# Tuning a nanobody against isocitrate lyase, swap by swap

The starting design was a 117-residue nanobody set against a mostly helical patch of an actinomycete isocitrate lyase, whose sequence here may be just one domain of the enzyme. All the structures and outcomes below are predictions from a structural model, plausible but never checked by experiment.

Target: MPYLLSAIRMVEAGFATVEDVDKAVVAGLSHPMGPLRLSDLVGLDTLKLIADKMFEEFKEPHYGPPPLLLRMVEAGQLGKKSGRGFYTY

Starting binder: QLQLVESGGGLVQAGGSLRLSCTASGSILDAGWFRQGPGKEREFVAYIDYSGSFIYYADSVKGRFTISRDNAKNTLYLQMNSLKSEDTAVYYCAAQDLYRRDRDAVWGKGTRVTVSS

Computed backbone of the complex, before any changes:
């Protein structure tokens, strides 16, 4: 879970594009799917709820939902199930 | 306003090592190193999250470079070993301010690394 939030923060901060983050993590960790593709599969609304719960539990700034995630959920960009998230489907 | 200052760049022979430092004026959330070689676009080098538990490297540097951080000192490091001429670039530190809601990265001005063959 924190792994997915870290990937979202990389995009939010402008460190890399969505595709570049997924490529770097796939190559670095030998995962079959990058974290932003996985976030779209899980659903951004689901990630937000989990992040809110983790922040309630731990009260640390890095556990709460990133502002980018909040904006995407408010815009209805919920991932694969909505046809659009970090990627278009 | 968070400010980042890189240091440790210089001239080094191929096969050599350098350690870059990035000192921030305040607390850092996530951070990374980027580089821009002559005539090239800026490219990702390494990333480290707040906790230090999630670290990612570009393929071109994996196994040779190590990113680390010291949150008590607001400092980010890049240990560069087995340097190649292809590593010649201006190296930039980038970080998010821990306490600002605007999570755009803040960038340093860069430090030059030249690897001679």
């Amino acid at each position: 879970m924190p792994y997915l939030l870290s990937a979202i923060r990389m995009v939010e901060a402008g460190f890399a594009t969505v595709e570049d983050v997924d490529k770097a993590v796939v190559a670095g960790l030998s995962h079959p799917m990058g974290p932003l593709r996985l976030s779209d599969l899980v659903g951004l609304d689901t990630l937000k709820l989990i992040a809110d719960k983790m922040f309630e539990e731990f009260k640390e700034p890095h556990y709460g939902p990133p502002p980018l995630l909040l904006r995407m959920v408010e815009a209805g960009q919920l991932g694969k199930k909505s046809g659009r998230g970090f990627y278009t489907y | 306003q968070l400010q980042l200052v890189e240091s440790g760049g210089g001239l080094v022979q191929a096969g050599g090592s350098l350690r870059l430092s990035c000192t921030a004026s305040g607390s850092i959330l996530d951070a990374g190193w980027f580089r821009q070689g002559p005539g090239k676009e800026r490219e990702f080098v390494a990333y480290i999250d707040y906790s230090g538990s999630f670290i990612y490297y570009a393929d071109s540097v994996k196994g040779r470079f190590t990113i680390s951080r010291d949150n008590a000192k607001n400092t980010l490091y890049l240990q560069m070993n087995s340097l190649k001429s292809e590593d010649t670039a201006v190296y930039y530190c980038a970080a998010q301010d821990l306490y600002r809601r605007d999570r755009d990265a803040v960038w340093g001005k860069g430090t030059r690394v030249t690897v001679s063959s």

Residues are numbered sequentially along each chain, not by an antibody scheme.

The binder's Phe34, Phe44, Tyr47 and Ala94 gathered around two hydrophobic target residues, Met10 and Phe15. Polar links ran along the target helix carrying Met10: binder Asp49 hydrogen-bonded to Ser6, binder Asp30 formed a salt bridge with Arg9, and binder Gln96 hydrogen-bonded to Glu12. Farther out, binder Tyr56 reached target Val25, while binder Tyr50 and Leu98 rested on a target loop at His62 and Pro61.

## Leu98Val

Compared with the starting design, Leu98Val produced about equivalent predicted binding. Leucine had leaned on target Pro61, while the shorter valine made no lasting contact, which suggests that this touch was worth little. The swap was not kept.

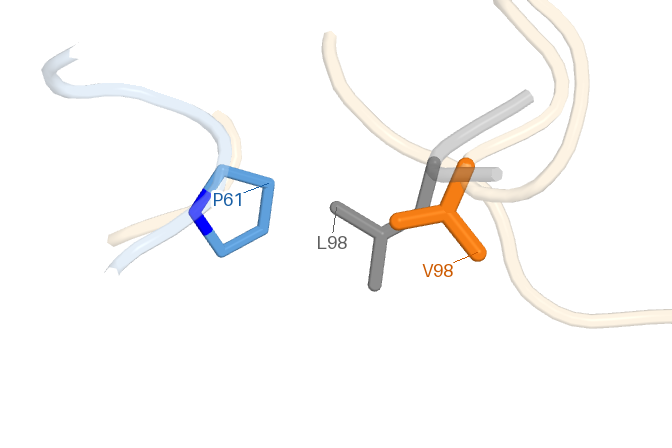
Leu98Val beside target Pro61, with the old side chain in gray, the new one in orange and the target in blue. Throughout, dashed lines are the polar contacts of just the one model drawn; the discussion ignores those that don't recur across predictions.

## Ala105Val

Taken on its own, Ala105Val appeared neutral for binding in the model. Alanine had touched target Ala13 and Phe15 and shared a backbone hydrogen bond with Ala13. Valine kept only the packing against Ala13. The pose shifted, and new contacts, including binder Phe44 against target Phe15, may have offset the losses. Ala105 stayed.

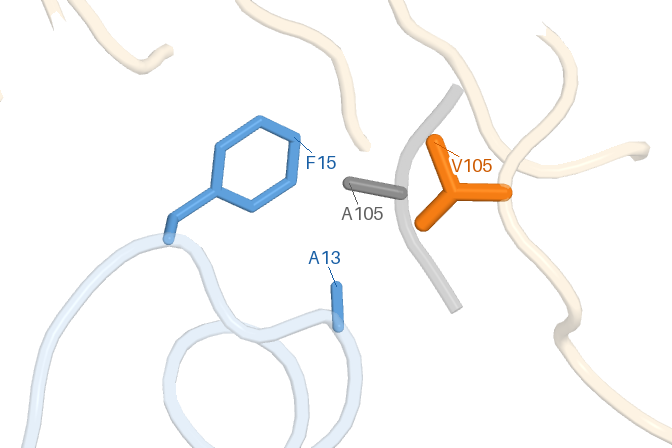
Ala105Val with target Ala13 and Phe15.

## Leu29Glu + Asp49Gly

The variant carrying Leu29Glu + Asp49Gly showed a large loss of predicted affinity and was dropped. Binder Leu29 had lain against target Arg9, and binder Asp49 had hydrogen-bonded to target Ser6. The model could not place the variant reliably, so its contacts are unknown, and neither swap can be blamed alone.

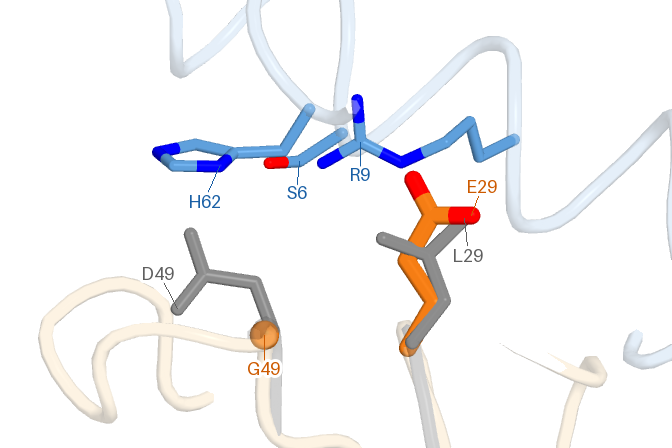
Leu29Glu + Asp49Gly laid onto the earlier design's pose, near target Ser6, Arg9 and His62.

## Tyr47Ile

With Tyr47Ile, the binder was expected to bind more tightly. Isoleucine gave up tyrosine's hydrogen bond to the backbone of target Ser6 but still covered Met10 and Phe15. Nearby, binder Asp30 gained contact with target Met10 as binder Phe44 lost it, and binder Asp49 settled against target Ser6. A compact hydrophobic side chain may have let these neighbors fit the helix better. This became the best design so far.

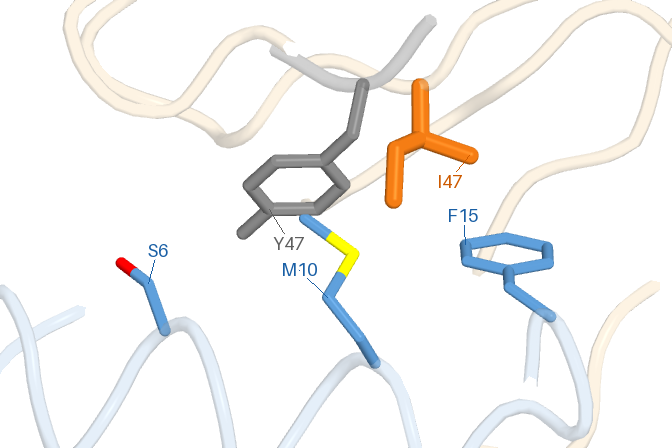
Tyr47Ile with target Ser6, Met10 and Phe15.

## Tyr56Arg + Gln96Arg

Given Tyr56Arg + Gln96Arg, the binder was predicted to bind the target more readily. At binder position 96, the hydrogen bond to target Glu12 became a salt bridge, pairing opposite charges. At position 56, tyrosine had been touching target Ala24 and Val25. Arginine kept Ala24 and hydrogen-bonded to target Tyr3 and the backbone of Val21.

Binder Asp59 also gained a salt bridge with target Lys23, and binder Arg101 a hydrogen bond to the backbone of target Pro61. The credit cannot be divided between the swaps, and both were carried forward.

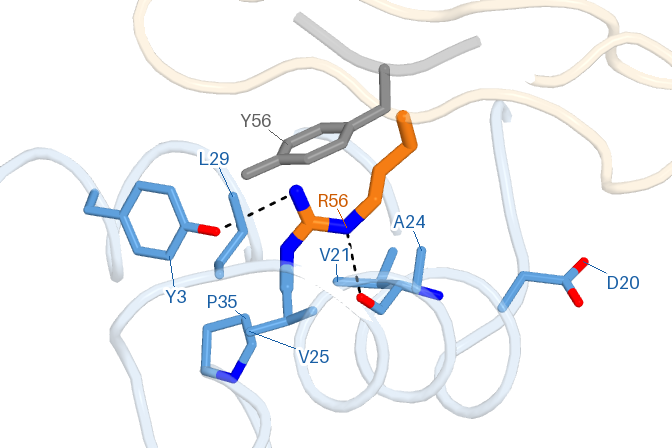
Tyr56Arg among target residues including Tyr3, Val21, Ala24 and Val25.

## Arg101Tyr + Arg103Lys

Modeling suggested that, upon Arg101Tyr + Arg103Lys, the binder lost affinity. Its Arg101 had hydrogen-bonded to the target backbone at Pro61, Gly64 and Pro65, whereas tyrosine merely rested on target Pro67. Arginine can donate several hydrogen bonds at once, which may suit this loop. Binder position 103 had no stable contact before or after. The pair was set aside.

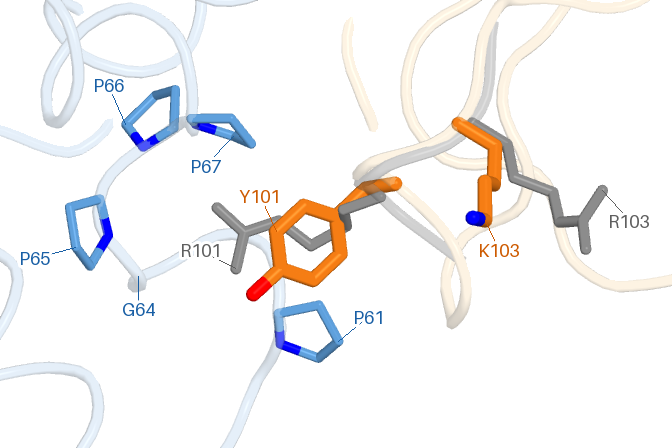
Arg101Tyr + Arg103Lys near target Pro61, Gly64, Pro65 and Pro67.

## Arg103Lys

Arg103Lys alone, compared with the best design so far, gave roughly equivalent predicted binding. Neither side chain held on to the target, and the swap was not kept. This result points to Arg101Tyr as the likely cause of the previous loss.

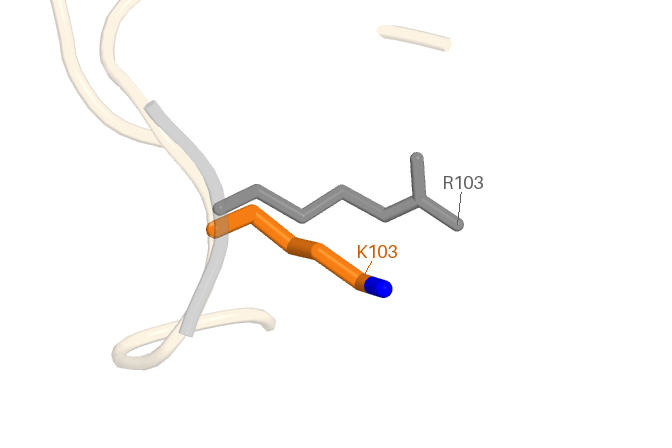
Arg103Lys, with no target residue close enough to draw.

## Ala94Val + Leu98Tyr

Taken together, Ala94Val + Leu98Tyr appeared to strongly disfavor binding in the model. Binder Ala94 had sat against target Phe15, and binder Leu98 against target Pro61. Both swaps added bulk, so crowding is possible, but no trustworthy pose emerged to confirm it. Neither was retained.

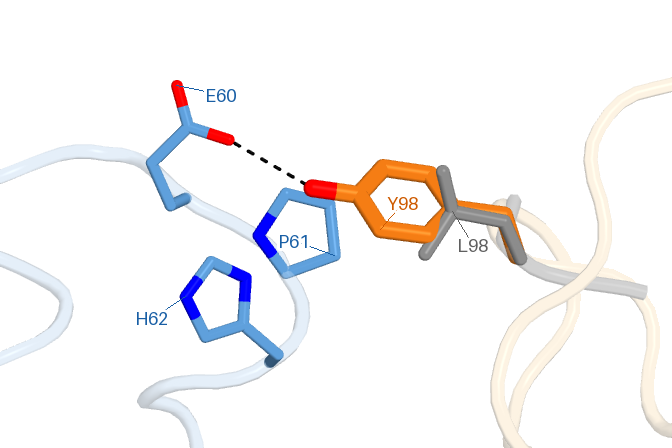
Leu98Tyr beside target Glu60, Pro61 and His62.

## Arg56Leu

In comparison to the best design so far, the binder carrying Arg56Leu showed a gain in predicted affinity. Arginine's hydrogen bonds disappeared, as did the salt bridge from binder Asp59 to target Lys23. In exchange, leucine nestled against target Val21, Ala24 and Val25. These form a nonpolar helix face, which probably suits an aliphatic side chain better than a charged one. Leu56 was carried forward alongside Ile47 and Arg96.

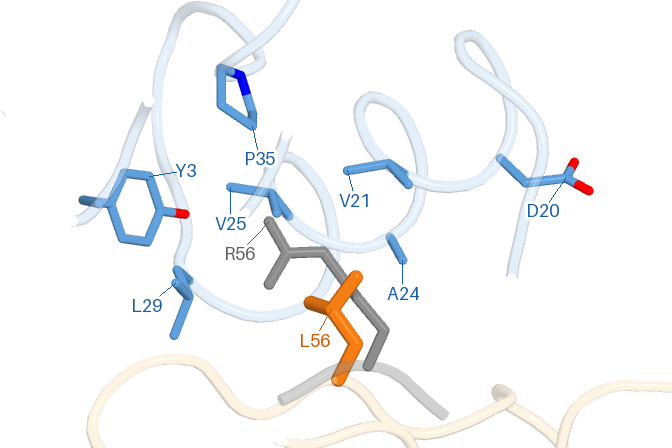
Arg56Leu among target residues including Tyr3, Val21, Ala24 and Val25.

## Asp30Phe + Tyr99Ile

With Asp30Phe + Tyr99Ile, the binder was expected to bind far less tightly. The swaps removed the charge that paired with target Arg9 and the ring that touched target Pro61. The variant's placement was too uncertain to show what the new side chains did, and it was discarded.

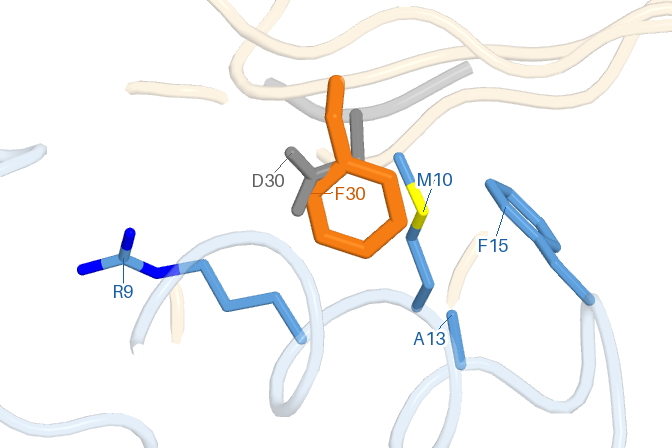
Asp30Phe with target Arg9, Met10, Ala13 and Phe15.

## Ala95Lys + Arg96Trp

Carrying Ala95Lys + Arg96Trp, the binder was predicted to bind much less readily. Tryptophan lay against target Ala13 and Phe15 but could not replace arginine's salt bridge with Glu12. Binder Ala95 had only grazed target Phe15, and lysine found no steady partner. The pose also moved, breaking the contact between binder Ile47 and target Phe15. Either the lost charge pair or the added bulk could be responsible, and both swaps were dropped.

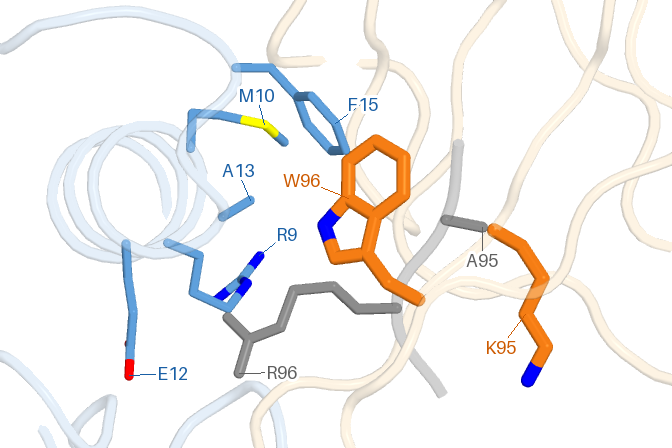
Ala95Lys + Arg96Trp near target Glu12, Ala13 and Phe15.

## Ile47Tyr

Modeling suggested that the reversal Ile47Tyr cost the binder affinity. Both side chains touched target Met10 and Phe15, but with tyrosine back, binder Asp30 lost its salt bridge to target Arg9 and its packing against Arg9 and Met10. That supports the idea that the larger ring disturbs its neighbors. Ile47 stayed.

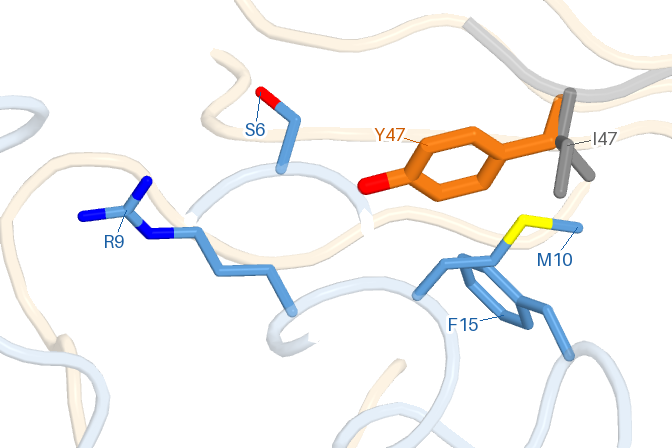
Ile47Tyr with target Ser6, Arg9, Met10 and Phe15.

## Ala94Met

Compared with the best design so far, Ala94Met produced far looser predicted binding. Methionine touched target Phe15 as alanine had, and binder Leu56 lost target Val25, changes too modest to explain the drop. Space beside target Phe15 may simply be tight, which would also fit the earlier variant containing Ala94Val. Alanine was retained.

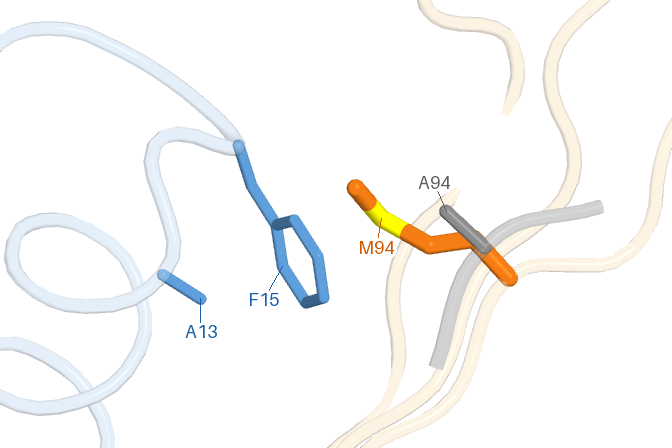
Ala94Met beside target Ala13 and Phe15.

## Asp49Ile

On its own, Asp49Ile appeared to strongly disfavor binding in the model. Isoleucine still touched target Ser6, but its side chain could not hydrogen-bond to the hydroxyl. Binder Asp30 also lost packing against target Arg9 and Met10. A polar partner for this serine seems important, consistent with the earlier variant containing Asp49Gly. Asp49 stayed.

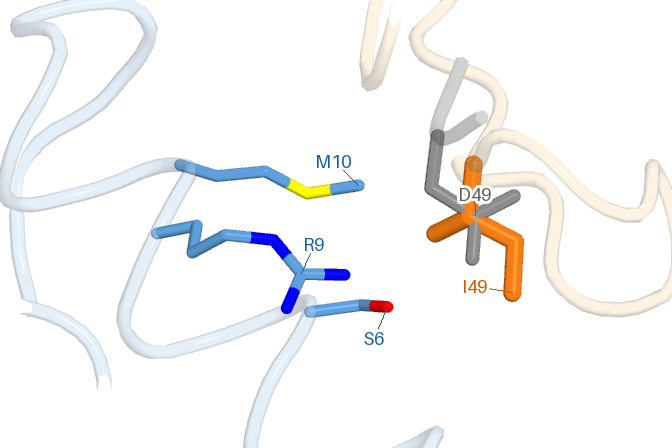
Asp49Ile with target Ser6, Arg9 and Met10.

## Asp30Ile

The binder carrying Asp30Ile showed essentially no change in predicted affinity. Isoleucine gave up the salt bridge to target Arg9, still touched Arg9 and Met10, and reached Phe15 as well. Extra hydrophobic contact may have paid for the missing charge pair. The swap was not adopted.

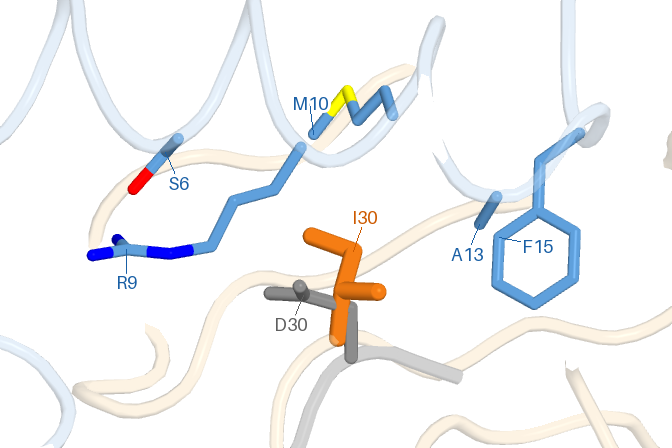
Asp30Ile among target residues including Arg9, Met10 and Phe15.

## Phe54Arg + Arg101Ile

With Phe54Arg + Arg101Ile, binding was expected to be far weaker. Binder Phe54 had spread across target Tyr3, Ser6, Ala7 and Met10, and binder Arg101 had hydrogen-bonded to the backbone of target Pro65. Either loss could matter, but the model found no dependable arrangement to inspect. The pair was dropped.

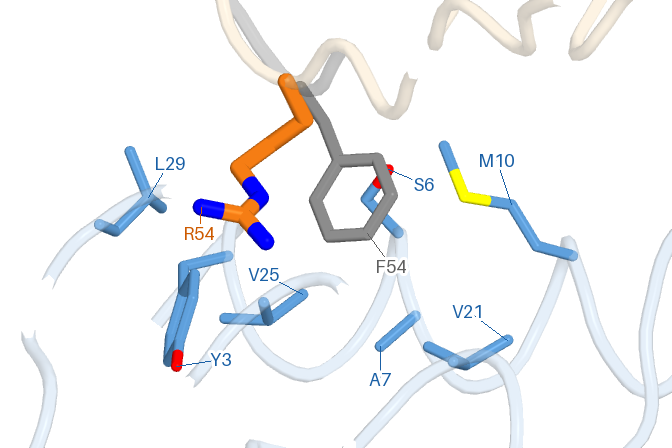
Phe54Arg among target residues including Tyr3, Ser6, Ala7 and Met10.

## Ile47Tyr + Ser53Gly

Given Ile47Tyr + Ser53Gly, the binder was predicted to bind less readily. Binder position 53 made no consistent target contact as either residue. The other changes repeated those of Ile47Tyr alone, including the broken salt bridge to target Arg9, so tyrosine was the probable cause. Neither swap was kept.

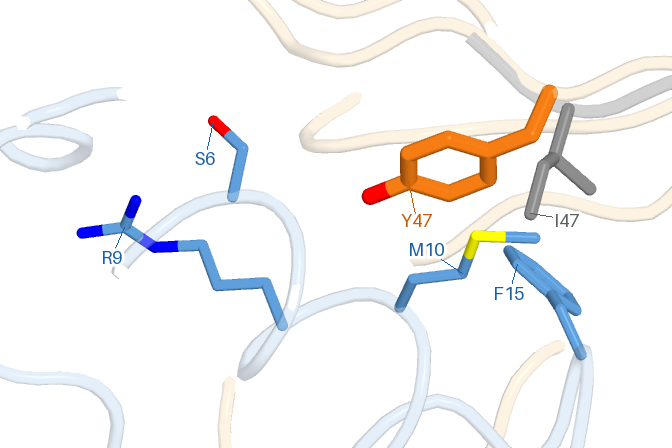
Ile47Tyr in the paired variant, with target Ser6, Arg9, Met10 and Phe15.

## The final design

The best design overall differed from the start by Tyr47Ile + Tyr56Leu + Gln96Arg. Its predicted binding was far better than the starting design's, with moderate confidence in the modeled interface.

Final binder: QLQLVESGGGLVQAGGSLRLSCTASGSILDAGWFRQGPGKEREFVAIIDYSGSFILYADSVKGRFTISRDNAKNTLYLQMNSLKSEDTAVYYCAARDLYRRDRDAVWGKGTRVTVSS

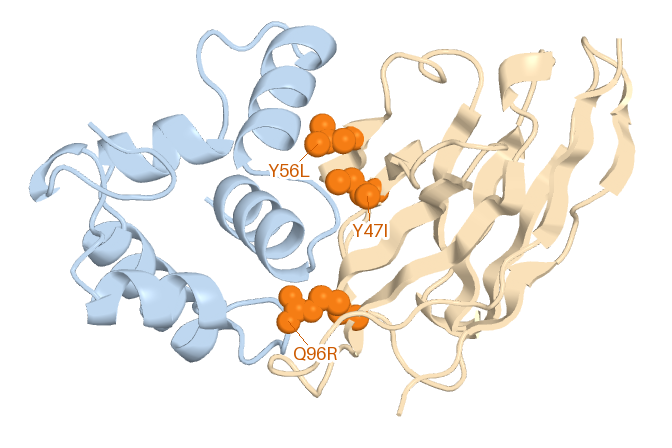
The final complex, with the target in pale blue, the binder in pale orange and the changed side chains as orange spheres.

## What this target wants

The predictions favor well-fitted hydrophobic contact around target Met10 and Phe15. On the binder, that means isoleucine over tyrosine at 47 and a small alanine at 94, supported by Phe34 and Phe54. Leucine at binder position 56 suits the nonpolar face of target Val21, Ala24 and Val25.

Around that core, the favored designs supplied polar partners: binder Asp49 for target Ser6, binder Arg96 for target Glu12, and binder Arg101 for the target's loop backbone, though the last two were never changed alone. Binder position 30 accepted aspartate or isoleucine, and conservative swaps at 98, 103 and 105 mattered little.

The predictions argue against bulk at binder positions 47 and 94 and against losing the hydrogen bond at 49. More tentatively, since the evidence came from paired swaps, they also discourage giving up the ring at 54 or the arginines at 96 and 101.